# Reshaping a minibinder against a Hyalangium protein

The target is an N,N-dimethylformamidase beta subunit family domain-containing protein from Hyalangium, possibly a single domain of it: MRFVSAPEPRAREASLQGDPSWRKGRPASPGELHVSSSTQAARPGEHISVEVSARESAVVRAEVFRLGVYGGSGAAKVWSSEPITVSAQARCARAACPARQSFSFEISRDWEPGLYLVKVTRLDGLRSFTSLVVKERPPEEPRS

Our starting minibinder has 78 residues: QFIEELERRFLRLARALGFSPEESSRFFEAFLDILIEIFPPDDPENIRNFFRAFGLMSPRELRRLFREFFPGAERRRQ

This is the structural model for those sequences.
Amino acid sequence: MRFVSAPEPRAREASLQGDPSWRKGRPASPGELHVSSSTQAARPGEHISVEVSARESAVVRAEVFRLGVYGGSGAAKVWSSEPITVSAQARCARAACPARQSFSFEISRDWEPGLYLVKVTRLDGLRSFTSLVVKERPPEEPRS
Amino acid sequence: QFIEELERRFLRLARALGFSPEESSRFFEAFLDILIEIFPPDDPENIRNFFRAFGLMSPRELRRLFREFFPGAERRRQ
């Protein structure tokens, strides 16, 4: 099923151009390349810590997309990283795992509330995602 | 089953916001189709987390999201 027309005005169509590349790449199995964030929901101004685990040491690039219609593209890119070197390491599945951070980003005050994907892509096209919710700013916190 | 549980929770949420059963099923299938494409089948945790995120959103945030994704959808089918 496809999304219908007429995007919601609050998606700031002029400031967020649709980017269909969010779907590109070969899906990774969890053992090949895995992405997880420090939280599943956050507000503007919060920093998100992201762990990338990989079977082999690699260079990756991270991108963050907001899901939406965006003229049929399905998402718009809101952030991208410089290349990131990650060492080979297994995912930590224990409840008392040490905090590990491969990179971080701040949720900009200009990001609209919604559903977001954090995409990590290895240089050869292998990619993995995790999702994140960006919540509304508190009403008493105008741009300053 | 895992997908059936996610569907039940999602449908309950969408109907509580006033969407019809038919619309709610269409929304679930649309999101699930995207997630199956981007998350491998041997990694159901991300699919679960994606749907769990709707429970972290307020009703206002959810209505905005659904209207944004499905602009023709109507609340409170009579």

The site centres on the target's strands, which offer hydrophobic L67, L115, L117, F129 and V133. Around them lie helical W22 and R23, polar Q40, and charged R66, K135 and E136. The binder meets this surface with helices 2, 3 and 4 and nearby loops.

Every structure and every change in binding we discuss is computed, with nothing measured. Each step makes one or more swaps in the best design so far and is compared with it.

## 1. E61D/L65W/F69Y

We begin on binder helix 4. E61 forms a salt bridge with target K135, L65 rests on target L115, and F69 covers target L67 and G68.

Predicted binding is far weaker. D61 and W65 only graze the target, while Y69 trades target L67 for G74. The shorter acid and bulkier rings may fit poorly, but we cannot separate their effects.

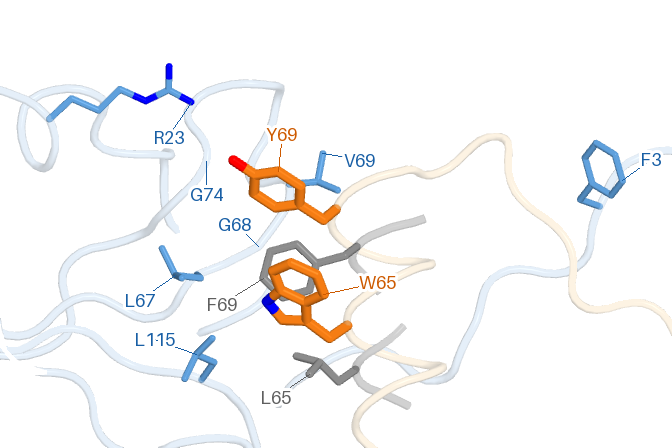
F69Y and L65W near target L67, G68 and L115, with old side chains gray, new ones orange and target residues blue. Dashes in these pictures mark polar contacts in a single prediction; the discussion ignores those that don't recur across predictions.

## 2. F50Y

F50, on binder helix 3, lies against target L67 and L115. Adding a hydroxyl is predicted to diminish binding sharply, and no reliable pose emerges. We can only suspect that a polar group is costly between these leucines.

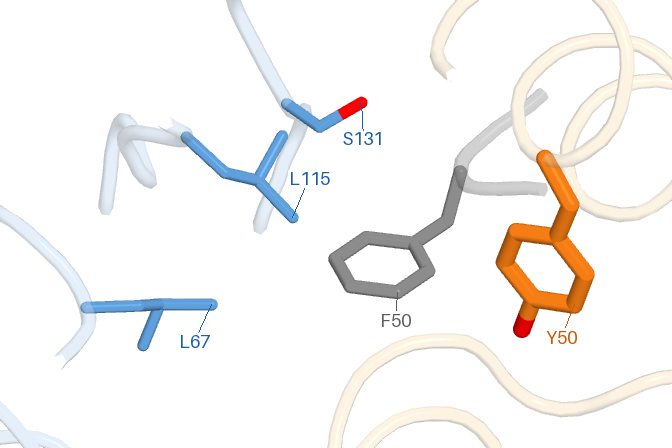
F50Y with target L67, L115 and S131.

## 3. E61A

Binder E61 pairs with target K135 and also hydrogen-bonds to the backbone of target E136, despite their like charges.

The alanine version ranks worse. A61 scarcely reaches E136, and the hydrogen bonds from binder N49 and L56 disappear too. This position probably benefits from a polar group that can reach the target.

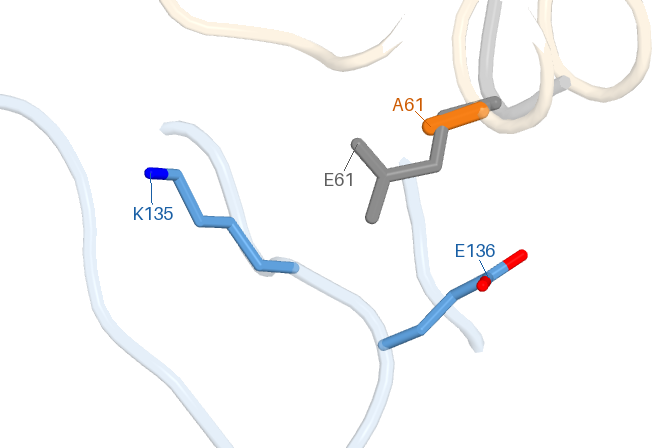
E61A with target K135 and E136.

## 4. E68A

Farther along binder helix 4, E68 makes a salt bridge with target R66.

This swap is predicted to impair binding. A68 gains a backbone hydrogen bond with target V69, but the charge pair goes, as does packing by binder F50 and F54. The salt bridge likely helps seat the helix.

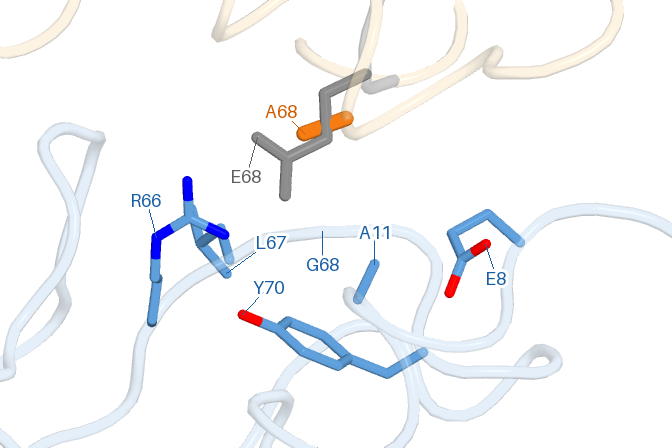
E68A beside target R66, L67 and G68.

## 5. F50M

We return to binder F50 and its partners, target L67 and L115, now with a flexible hydrophobic replacement.

The design is predicted to bind more weakly. M50 keeps L115 but loses L67. Together with step 2, this suggests that both shape and nonpolar character matter here.

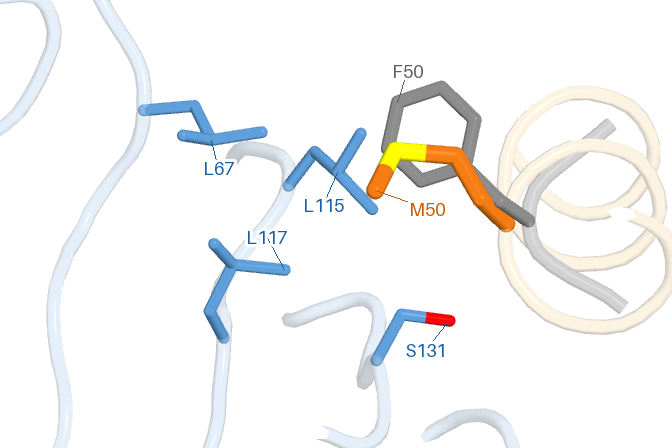
F50M among target L67, L115 and L117.

## 6. A30G

A30, on binder helix 2, has no lasting contact with the target. Removing its methyl group is predicted to boost binding, and we carry G30 forward.

G30 makes no steady contact either. Binder F39 gains target T130, while binder I38 and F50 lose some interactions. Glycine usually destabilizes helices and might let this one settle differently, but the contacts do not explain the gain.

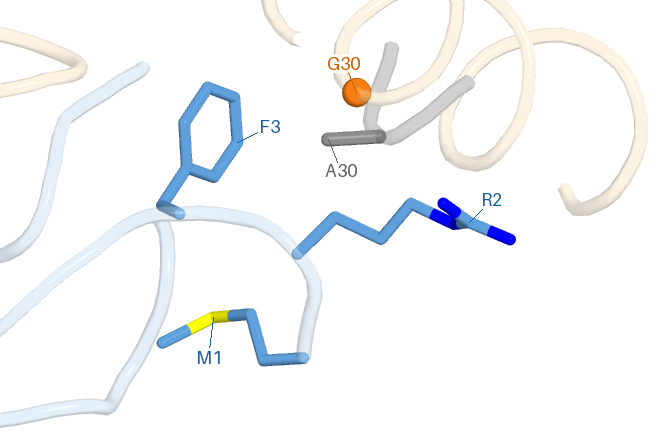
A30G with target M1, R2 and F3.

## 7. A53K

Binder A53, on helix 3, presents a methyl group to target V133.

With lysine, the design ranks worse. K53 hydrogen-bonds to target Q40 and S131, but the pose shifts and binder F39 leaves target F129 and T130. Making room for the long side chain seems to cost more than the new bonds return.

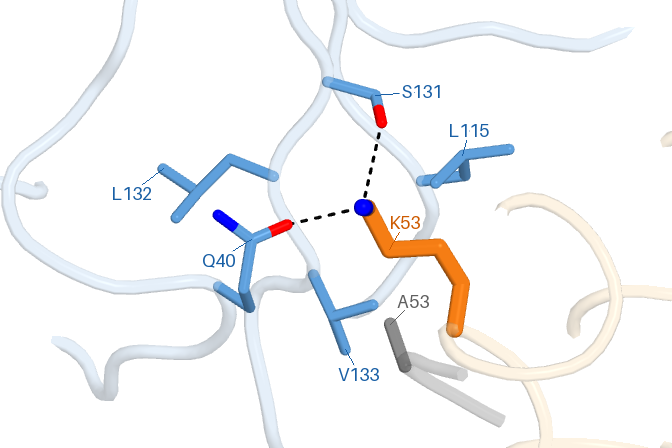
A53K near target Q40, S131 and V133.

## 8. N46Q/M57L/E61T

Binder N46 hydrogen-bonds to target T130, loop residue M57 touches target V133, and E61 engages target K135 and E136.

Predicted binding is weaker. Q46 adds a bond to the target's F129 backbone, L57 keeps V133, and T61 hydrogen-bonds to E136. Losing the links from binder E61 and L56 to K135 may outweigh these, though no single swap can be blamed.

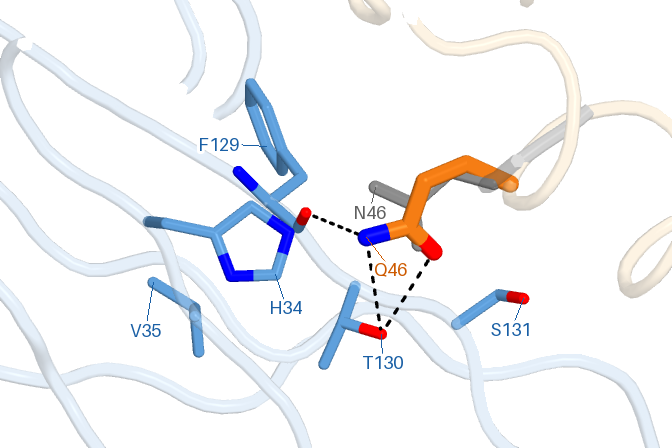
N46Q beside target F129, T130 and S131.

## 9. F31S/F70Y/P71V

F31, on binder helix 2, leans on target L115. In the binder's loop after helix 4, F70 has no steady partner and P71 just brushes target V4.

The combination ranks far worse. V71 finds target V69, but S31 and Y70 hold nothing, and in the shifted pose binder I38 and F39 leave target F129. Losing F31's ring or proline's rigidity could be responsible.

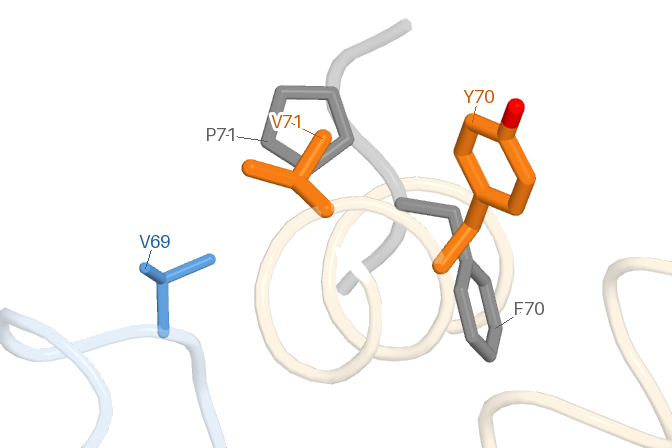
P71V and F70Y near target V69, with the old binder laid onto the new pose.

## 10. E61S/F69Q/F70V

Binder E61 still pairs with target K135, F69 now spans target F3, L67, G68 and L115, and F70 has no regular contact.

These swaps are predicted to diminish binding. The binder moves, S61 and Q69 make only glancing contacts, and V70 makes no steady one. Giving up a salt bridge and an aromatic surface together is a plausible cause.

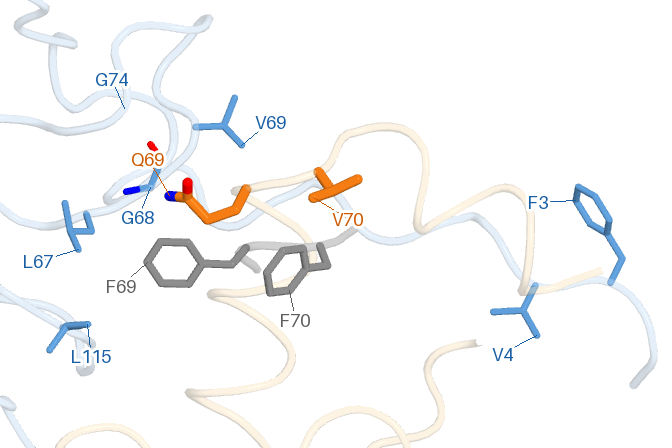
F69Q and F70V near target F3, L67, G68 and L115.

## 11. L56Y/M57L/E61T

Binder L56, at the end of helix 3, touches target A41 and bonds through its backbone to target K135. M57 sits on target V133, and E61 meets K135 and E136.

This design is predicted to bind more tightly and becomes the best design so far. Y56 lies against A41 and K135, L57 keeps V133, and both T61 and binder S58 hydrogen-bond to E136. Threonine offers that acid a hydrogen-bond donor without a competing charge.

M57L/E61T also appeared in step 8, with N46Q and without L56Y. The tyrosine may therefore matter, but it is never tested alone.

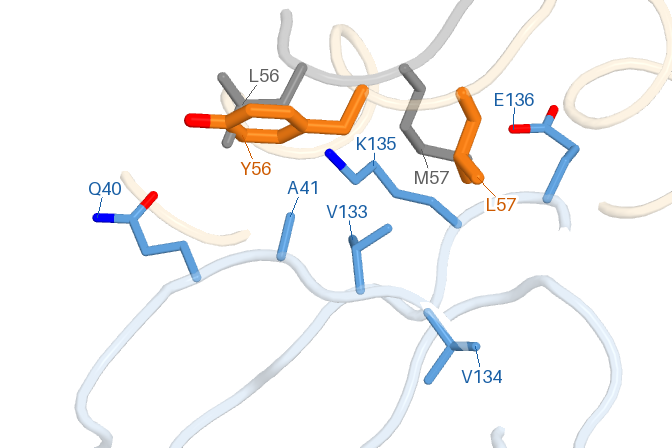
L56Y and M57L near target A41, V133, K135 and E136.

## 12. E37K/F50Y/F69V

E37, on binder helix 2, forms a salt bridge with target R23. Binder F50 contacts target L67 and L115, and F69 contacts target L67 and G68.

Predicted binding is much weaker, and the pose changes. K37 loses R23, Y50 exchanges L67 for target S131, and V69 retains only L67. Reversing a charge beside arginine probably hurts, although F50Y was already costly by itself.

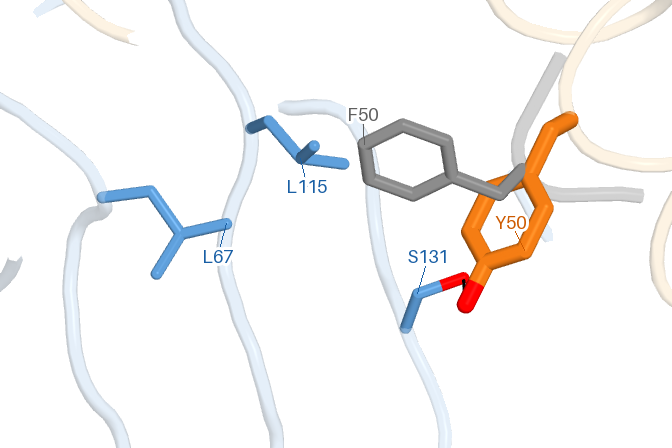
F50Y shown with target L67, L115 and S131.

## 13. A53V/R64L/L65W

Binder A53 touches target V133. On helix 4, R64 skims target P113 and L65 rests on target G114.

The result ranks far worse. V53 and W65 reach target L115 and L64 has no steady partner, while the binder shifts and its N49 loses target Q40. Added bulk at 53 or 65 may push the helices out of place.

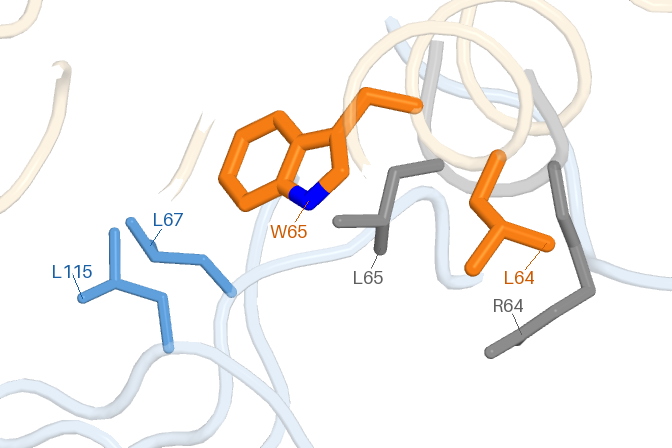
L65W and R64L near target L67 and L115, with the old binder laid onto the new pose.

## 14. F27G/A53K/F69Q

F27, on binder helix 2, has no stable target contact. Binder A53 faces target V133, and F69 covers target L67 and G68.

The swaps are predicted to impair binding severely. G27 stays unengaged, K53 again bonds to target Q40 and S131, and Q69 bonds to the L67 backbone. As in step 7, binder F39 loses target F129. Removing F27 might also loosen the binder's own core.

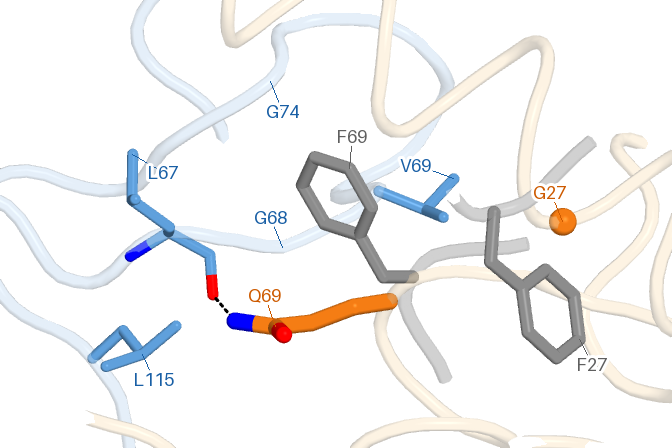
F69Q and F27G, with target L67, G68 and L115.

## 15. L57N/S58Y/E68Q

Binder L57 sits against target V133, S58 hydrogen-bonds to target E136, and E68 pairs with target R66.

This design ranks far worse and yields no trustworthy pose. Each swap alters the chemistry behind an existing interaction, so the losses may add up, but we have no new contacts to inspect.

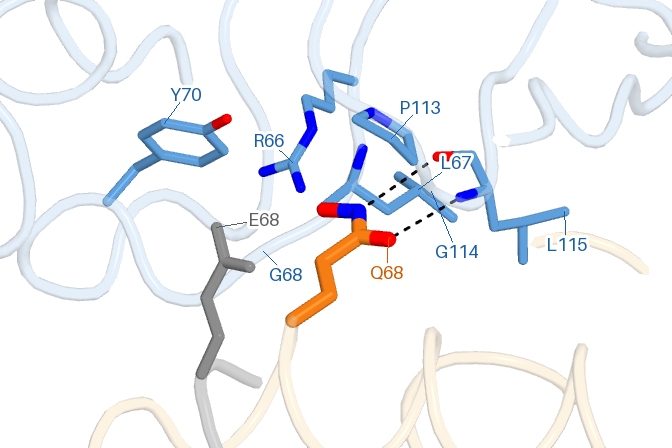
E68Q near target R66, L67 and P113.

## 16. P40E/D43N/N46D

Binder loop residues P40 and D43 both touch target P30, while N46 lightly meets target F129, T130 and S131.

We get a design predicted to bind more weakly. E40 and N43 only skim the surface, and D46 has no steady contact. The proline may have helped shape the loop against P30.

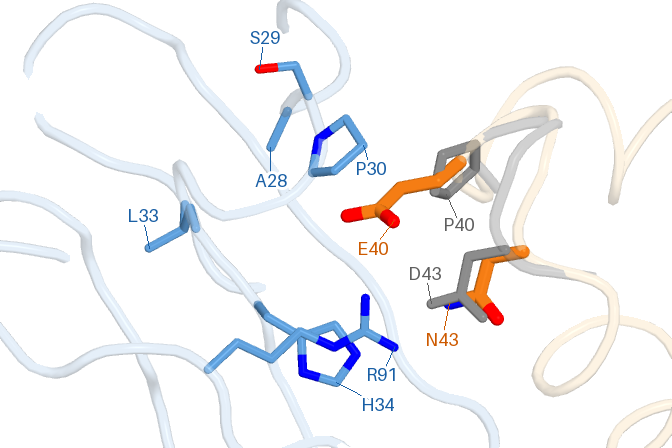
P40E and D43N near target A28, P30, L33 and H34.

## 17. F39M/N49Q/L65M

Binder F39 lies on target F129 and T130, N49 hydrogen-bonds to target Q40, and L65 meets target G114.

Predicted binding is far weaker. M39 loses its hold, while Q49 and M65 hardly touch the target. These swaps look chemically mild, but more flexible side chains apparently fail to reproduce the fit.

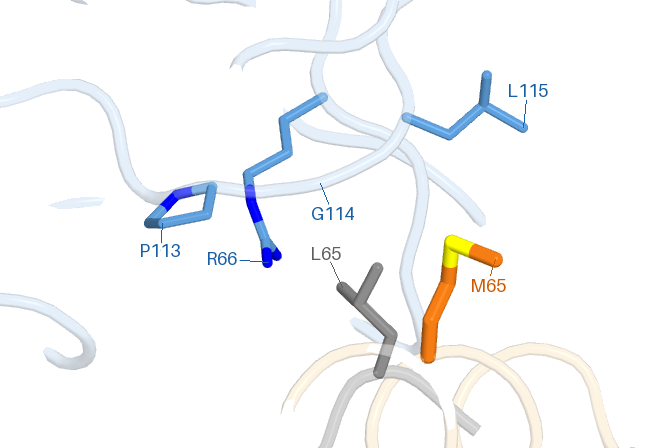
L65M beside target P113, G114 and L115.

## 18. G72L

Binder G72, in the loop after helix 4, has no steady target contact.

Leucine here is predicted to diminish binding greatly. L72 reaches the target's V69 and G72, but the pose shifts, and binder F31, I34 and A53 lose target L115, W22 and V133, respectively. The loop may need glycine's small size or backbone freedom.

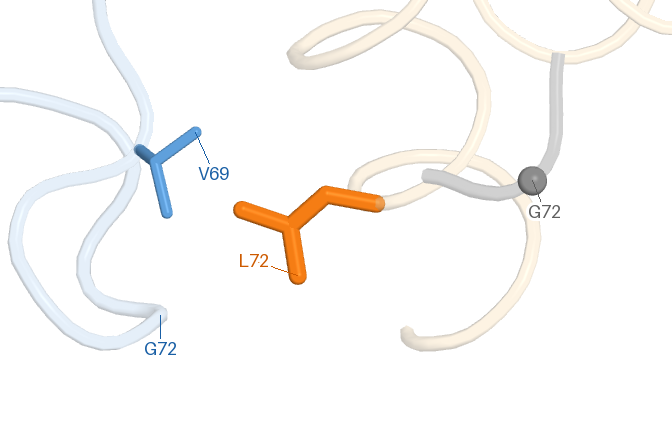
Binder G72L near target V69 and G72, with the old binder laid onto the new pose.

## What this target wants

The best design overall comes from step 11, carries A30G/L56Y/M57L/E61T, and ranks better than the start with a confidently predicted interface: QFIEELERRFLRLARALGFSPEESSRFFEGFLDILIEIFPPDDPENIRNFFRAFGYLSPRTLRRLFREFFPGAERRRQ

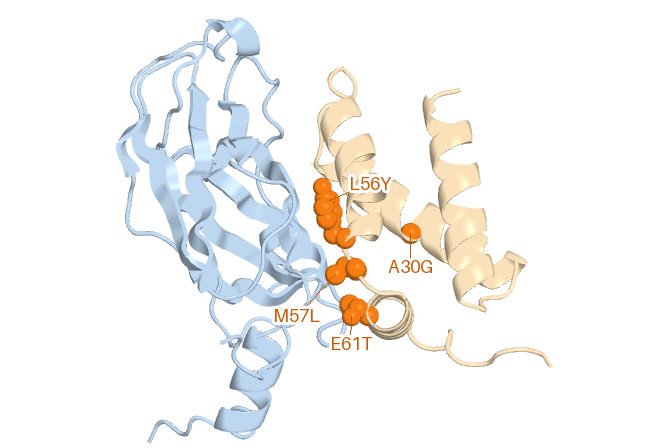
The final complex, with the target pale blue, the binder pale orange and side chains that differ from the start as orange spheres.

The predictions favor a closely fitted hydrophobic centre. Binder F31, F50, F54 and F69 gather around target L67 and L115, with the clearest evidence for phenylalanine at 50. Binder I34, I38 and F39 cover the patch formed by target W22, L117 and F129, while small A53 and hydrophobic L57 meet target V133.

At the rim, they favor acids at binder 37 and 68, opposite target R23 and R66, and the amide of N49 toward target Q40. Binder Y56, L57 and T61 are favored as a set, with the tyrosine against target K135 and the hydroxyls of S58 and T61 available to target E136. Glycine is preferred at binder 30 and 72, though neither steadily touches the target.

They argue against tyrosine or methionine at binder 50, alanine at 61 or 68, lysine at 53 and leucine at 72. Tryptophan at 65 and replacements for F69 also fare poorly, though only in combinations. Above all, the predictions discourage gaining a local contact at the price of displacing the binder from the hydrophobic surface it already covers.